Mutating an antibody Fv against Modifier of suppressor tRNAs

The target was Modifier of suppressor tRNAs: MYDVKRVIEICEEAYEKVEVVDMGNYTKIKTFYTKVCFFDEPCEMVCEYIVGVMESGIVVTRFKDKRMMVFKTIEEFSYWVGA

The starting Fv, with heavy (HC) and light (LC) chains each numbered sequentially: VH: EVQLQQSGAELVRAGSSVKMSCKASGYTFTDASMNWVKQRPGQGLEWIGYIFPFNDNIKYNEKFKGKTTLTVDKSSSTAYMQLRSLTSEDSAVYFCARLNLPTFIYGFDYWGQGTTLTVSS VL: DIQMTQTTSSLSASLGDRVTISCRASQDIEDWLNWYQQKPDGTVKLLIYYSTDLQSGVPSRFSGSGSGTDYSLTISNLEQEDIATYFCQQSDDVHRTFGGGTKLEIK

Predicted structure:
Amino acid sequence: MYDVKRVIEICEEAYEKVEVVDMGNYTKIKTFYTKVCFFDEPCEMVCEYIVGVMESGIVVTRFKDKRMMVFKTIEEFSYWVGA
Amino acid sequence: EVQLQQSGAELVRAGSSVKMSCKASGYTFTDASMNWVKQRPGQGLEWIGYIFPFNDNIKYNEKFKGKTTLTVDKSSSTAYMQLRSLTSEDSAVYFCARLNLPTFIYGFDYWGQGTTLTVSS
Amino acid sequence: DIQMTQTTSSLSASLGDRVTISCRASQDIEDWLNWYQQKPDGTVKLLIYYSTDLQSGVPSRFSGSGSGTDYSLTISNLEQEDIATYFCQQSDDVHRTFGGGTKLEIK
Repeated sequence: MYDVKRVIEICEEAYEKVEVVDMGNYTKIKTFYTKVCFFDEPCEMVCEYIVGVMESGIVVTRFKDKRMMVFKTIEEFSYWVGA
Repeated sequence: EVQLQQSGAELVRAGSSVKMSCKASGYTFTDASMNWVKQRPGQGLEWIGYIFPFNDNIKYNEKFKGKTTLTVDKSSSTAYMQLRSLTSEDSAVYFCARLNLPTFIYGFDYWGQGTTLTVSS
Repeated sequence: DIQMTQTTSSLSASLGDRVTISCRASQDIEDWLNWYQQKPDGTVKLLIYYSTDLQSGVPSRFSGSGSGTDYSLTISNLEQEDIATYFCQQSDDVHRTFGGGTKLEIK
């Protein structure tokens, strides 16, 4: 079973700062870092994510982007964050 | 088609307990939290709490702690709310409402029809 | 708790009118504001989420606006079926709170 606490810990290790709001079945995560590119897009200052843990896996949506990413394991999520 | 079917109206005595149900269909039950909302006659809406069937995570509005117990039966896709030590202040319509993560809405997009509770002295 | 205030408890308007219902939060809720419609028979449906986004199946005469602490729901070209009570609700915090509601009646 996936633990939202572990998802948050991975984000805290990868970014300079995160702000977290637990909403129950999803978590709002703001990530902050300097002009180092974040995965597929330049991260200018702040990126906002919606993260949920469900039977299908770890579901991540960048806020206002209607594309959902699903990670089957915490290791896949960790790799995605570090990339 | 998403549907939330609530159990029928209840007439109960003060001091007793009641357990009402909300049967969900048309979506993956474990992908959404089930929220409960109280409405007294002619009054506004008050959030009671949620239960997230995926991991049984529960949160109550502090005002309803001690009064309320939320449970789910995953095999029947049914959420339950039990109210104890009933008083006339508990007479209200009670709604279940889902908050579904995959829809990207982050609001209560579907509501049950409501269960009317009348507490007699 | 984040308090939500709808200062107007009831409105009367004519068919075809444009009405605006206001909602104020006790703190900045970063556009995490939903609008619900409760028909006279008691049924509740979501109209608008995230301040401005229209729920599927809701007529385009409904629109949301606002930011920070002040939000509005606008109904243009009022129709008979719009007789209802309208509630705002914040989802900035896990403890969701609702405004007191605004009852809309047609003259």

All structures and outcomes here were computed, and none was measured in a laboratory.

The first variant, HC D31Y/Y106F, was predicted to be neutral. HC Y31 extended the aspartate's contact with target M54 to V53 and E55, but HC F54 lost its hold on M54 and E55, so one ring may simply have replaced another. HC F106 kept target Y26 and I50 and added F63. The starting design remained the template.

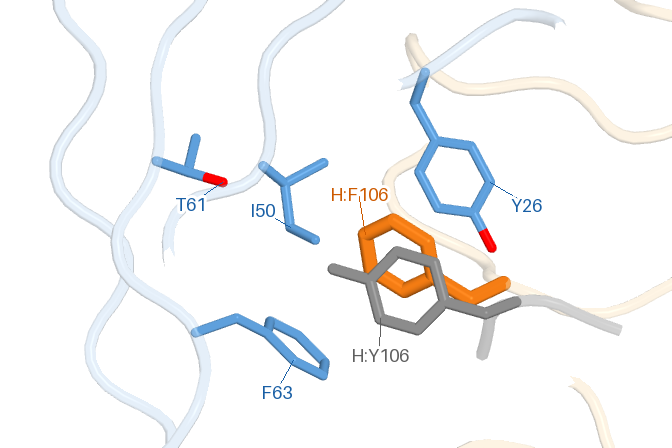
HC Y106F is shown near target Y26, I50, T61 and F63, with the old side chain gray, the new one orange and target residues blue. These views use one predicted model apiece and draw its polar contacts as dashes; the text goes by what most predictions agree on, which may be fewer bonds.

Combining HC L99G with LC D92G was predicted to diminish binding sharply. HC L99 had rested against target Y26 and hydrogen-bonded to N25 through its backbone, while LC D92 had held target K28 by a salt bridge and a backbone hydrogen bond. The variant could not be placed reliably on the target. Lost side chains and looser loops could both be responsible, and the pair was dropped.

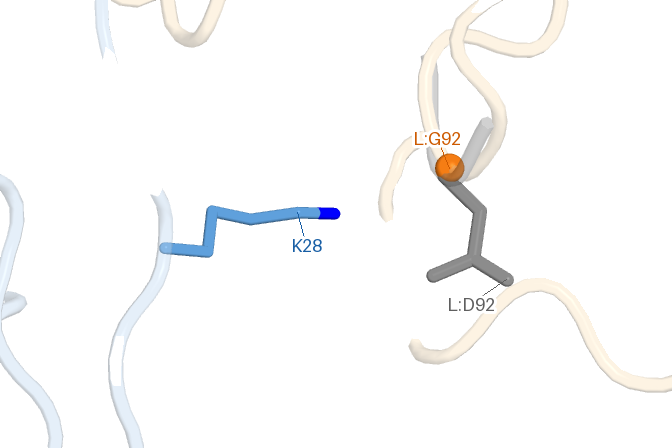
LC D92G is shown near target K28, with the variant overlaid on the template's pose.

LC V94Y left predicted binding essentially unchanged. Tyrosine lay against target M23 just as valine had, so the larger ring found no new partner. The template stayed the same.

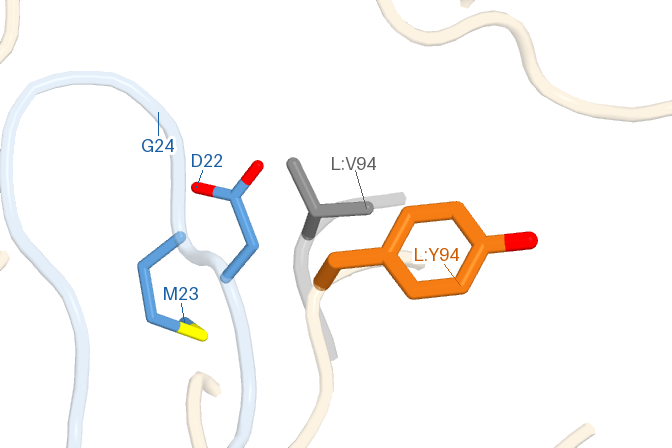
LC V94Y is shown with target D22, M23 and G24.

HC L101F with LC Y50E was predicted to be beneficial. In CDR-H3, HC L101 had touched target Y26, G52 and M54. Phenylalanine gave up M54 but reached I50, V51 and V59, a nonpolar strand surface that plausibly suits a broad ring. LC E50 kept the tyrosine's contact with target F63 and lost K64. Both mutations entered the template, with their separate effects unresolved.

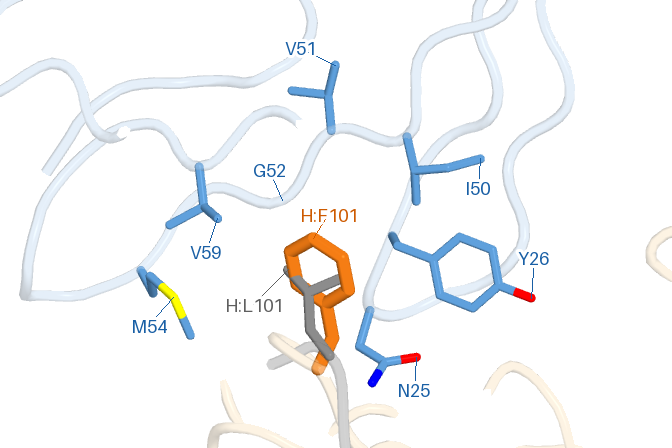
HC L101F is shown with target N25, Y26, I50, V51, G52, M54 and V59.

The prediction for HC F52Y/F101L was neutral. HC Y52 in CDR-H2 gained a hydrogen bond to the backbone of target V53 while leaving G24, and the restored leucine withdrew from target I50, V51 and V59. A gain may have offset a loss, or both changes may have mattered little. Neither was retained.

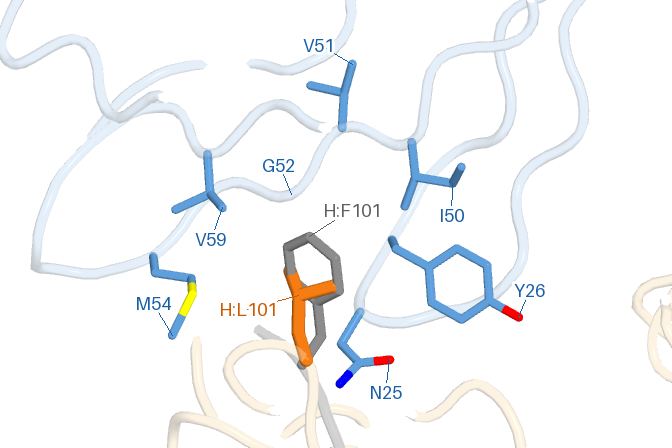
HC F101L is shown with target N25, Y26, I50, V51, G52, M54 and V59.

On its own, LC V94A was predicted to boost binding. Valine had sat against target M23, whereas alanine only grazed V21, D22 and M23. Elsewhere, HC N57 gained a hydrogen bond to the backbone of target G24. Since tyrosine had offered no advantage here, a small side chain may let neighboring loops settle better. LC A94 joined the template.

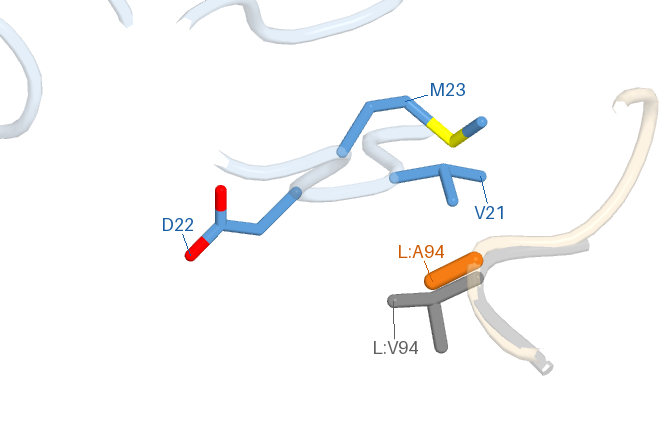
LC V94A is shown with target V21, D22 and M23.

HC N57Q paired with LC A94V was predicted to be deleterious. The longer glutamine kept the hydrogen bond to target D22 but lost the one to the G24 backbone, and valine returned to target M23. Undoing the alanine could alone explain the decline, so glutamine's share was uncertain. The template was kept.

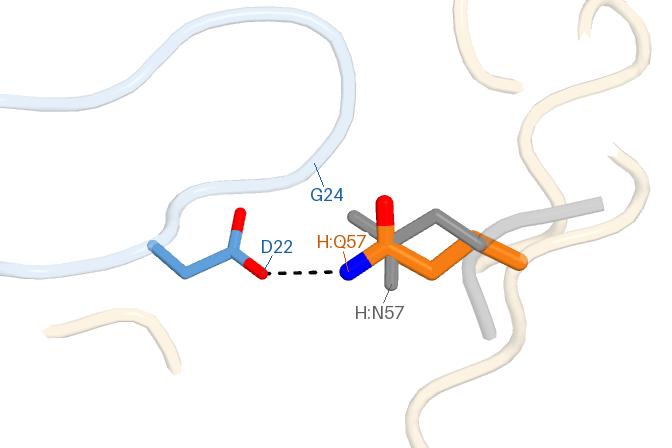
HC N57Q is shown with target D22 and G24.

A large drop in binding was predicted for HC F101I with LC D93W. HC F101 had by now spread across target Y26, I50, V51, G52, M54, V59 and T61, of which isoleucine retained only Y26 and M54. LC position 93 barely reached the target as either aspartate or tryptophan. The shrunken HC contact was the more visible cause, though tryptophan may also have disturbed its loop. Both were discarded.

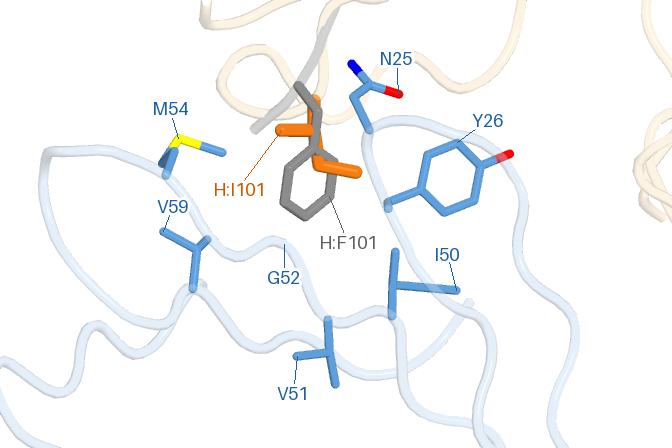
HC F101I is shown with target N25, Y26, I50, V51, G52, M54 and V59.

HC F101V with LC W32Y was predicted to diminish binding. Valine reached only target N25 and Y26. In CDR-L1, tyrosine kept the tryptophan's contacts with target K28 and F63, lost I50 and hydrogen-bonded to E48. As with isoleucine, a side chain branched near the backbone seemed unable to cover the strand surface, although the partner mutation again clouded the comparison. The template did not change.

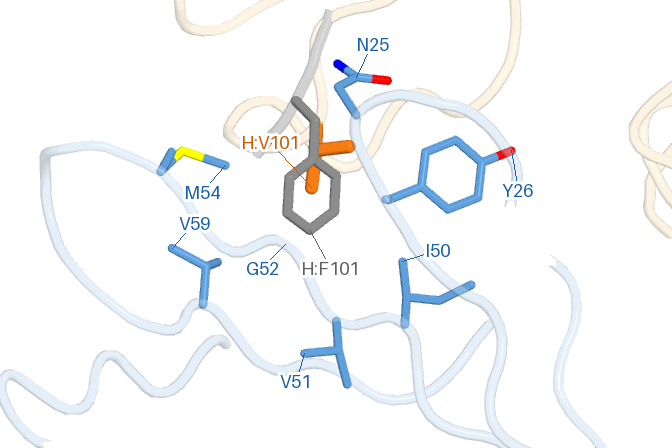
HC F101V is shown with target N25, Y26, I50, V51, G52, M54 and V59.

The single mutation HC Y106D was predicted to be strongly deleterious and was not adopted. Tyrosine had nestled against target Y26, I50 and F63 and hydrogen-bonded to T61; aspartate offered only a hydrogen bond to Y26. Phenylalanine had been tolerated in the first variant, which suggests that the ring mattered more than the hydroxyl, and that a short, charged group suited this nonpolar patch poorly.

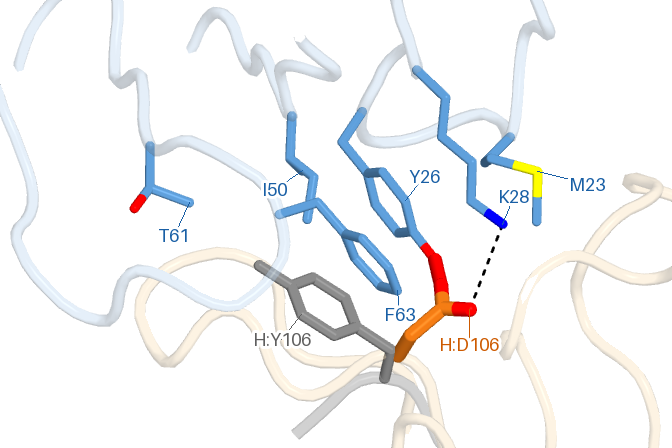
HC Y106D is shown with target M23, Y26, K28, I50, T61 and F63.

For HC F52Y/F54Y, the prediction was a boost in binding. HC Y52 stayed against target G24 and N25 and again hydrogen-bonded to the V53 backbone. HC Y54 added target V53 and E55 to the phenylalanine's contacts with M1 and M54. Tyrosine can preserve aromatic packing while reaching exposed backbone, which may explain the gain. Both were carried into the template.

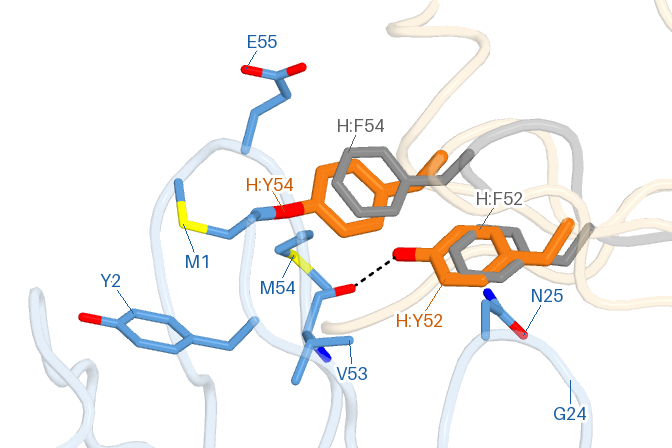
HC F54Y and F52Y are shown with target M1, Y2, G24, N25, V53, M54 and E55.

HC F104L together with LC S91E was predicted to be beneficial. Leucine kept target K66 and M68 but relinquished T61 and R67. In CDR-L3, glutamate preserved the serine's backbone hydrogen bond to target K28, while also touching M23 and hydrogen-bonding to Y26. Those additions offer the likelier explanation, but neither mutation was tested alone. The pair became part of the template.

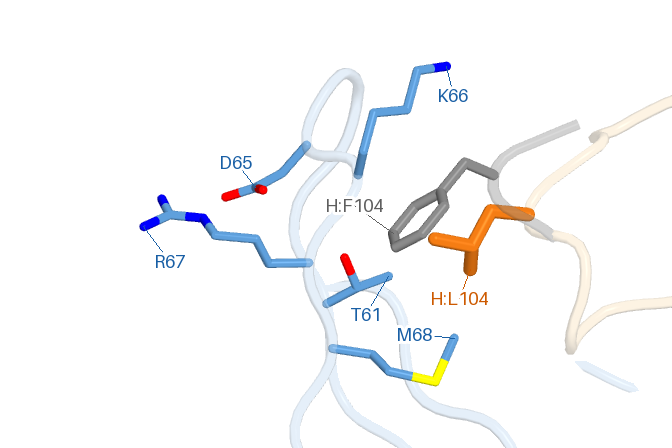
HC F104L is shown with target T61, D65, K66, R67 and M68.

HC Y50R/L104H was predicted to be deleterious. Arginine traded the tyrosine's packing against target M23 and hydrogen bond to the G24 backbone for a salt bridge with D22 and bonds to the D22 and M23 backbone. Histidine added target T61 and a hydrogen bond to the K66 backbone. These gains did not explain the result, though burying polar groups is costly and HC N57 lost its bond to target G24. The template stood.

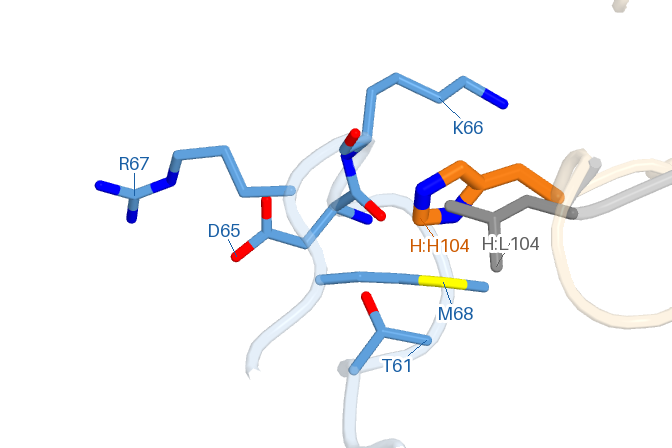
HC L104H is shown with target T61, D65, K66, R67 and M68.

Binding was predicted to diminish with LC E30T/W32L. LC E30 had formed a salt bridge with target K30, despite lying near the like-charged E48, and LC W32 had spanned target Y26, K28, I50 and F63. Each replacement touched only F63. Losing the charge pair, the broad ring or both probably did the damage, and the variant was set aside.

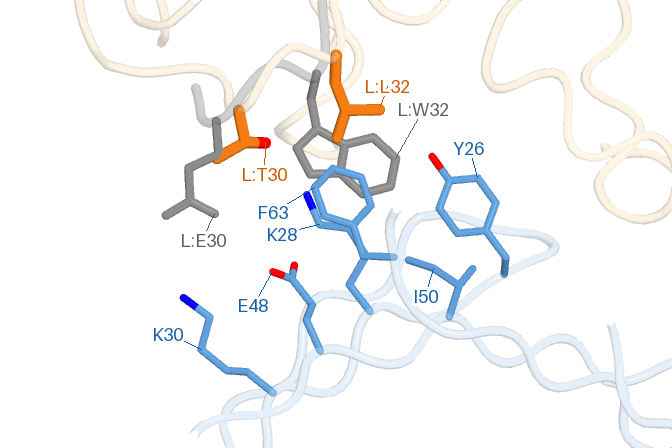
LC W32L and E30T are shown with target Y26, K28, K30, E48, I50 and F63.

HC Y54F with LC E50Y was predicted to be deleterious. Phenylalanine kept the same packing but lost the hydrogen bond that HC Y54 now made to the backbone of target Y2. LC Y50 added target K64 to its F63 contact, while LC D31 lost both. Either reversion could have been responsible, and neither was kept.

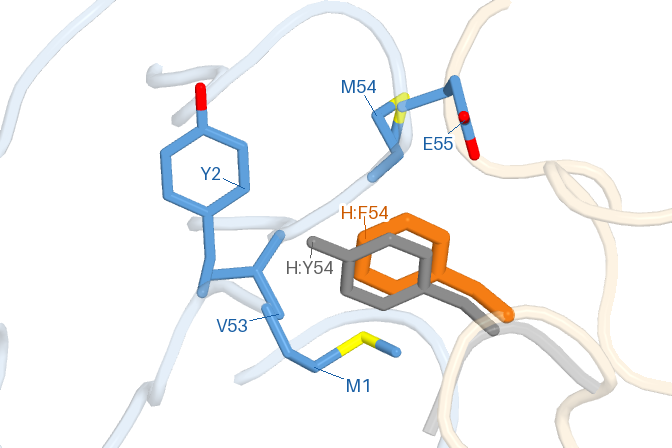
HC Y54F is shown with target M1, Y2, V53, M54 and E55.

The best design therefore carried HC F52Y/F54Y/L101F/F104L and LC Y50E/S91E/V94A. It had a confidently modelled interface and was predicted to bind far better than the start: VH: EVQLQQSGAELVRAGSSVKMSCKASGYTFTDASMNWVKQRPGQGLEWIGYIYPYNDNIKYNEKFKGKTTLTVDKSSSTAYMQLRSLTSEDSAVYFCARLNFPTLIYGFDYWGQGTTLTVSS VL: DIQMTQTTSSLSASLGDRVTISCRASQDIEDWLNWYQQKPDGTVKLLIYESTDLQSGVPSRFSGSGSGTDYSLTISNLEQEDIATYFCQQEDDAHRTFGGGTKLEIK

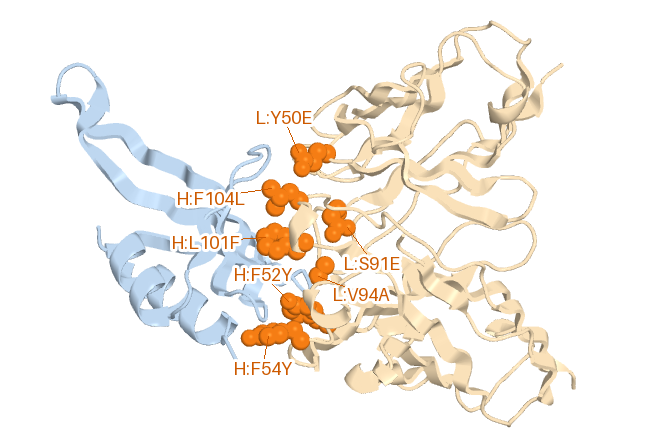
The final complex is shown with the target pale blue, the binder pale orange and side chains that differ from the start as orange spheres.

Overall, the predictions favored broad rings over the target's nonpolar surface around Y26, I50, V59 and F63, supplied by HC F101, HC Y106 and LC W32. The clearest single warning was against aspartate at HC 106. Variants with isoleucine or valine at HC 101, or smaller residues at LC 32, also fared worse, always alongside another mutation.

Around that core, the favored designs hydrogen-bonded to target backbone through tyrosines at HC 50, 52 and 54 and asparagine at HC 57, and to target Y26 through LC E91. They kept leucines at HC 99 and 104, acidic LC E30 and D92 opposite target K30 and K28, and a small alanine at LC 94. The predictions argued against glycines at HC 99 and LC 92 together, and showed that extra bulk or extra polar contacts did not by themselves make a better design.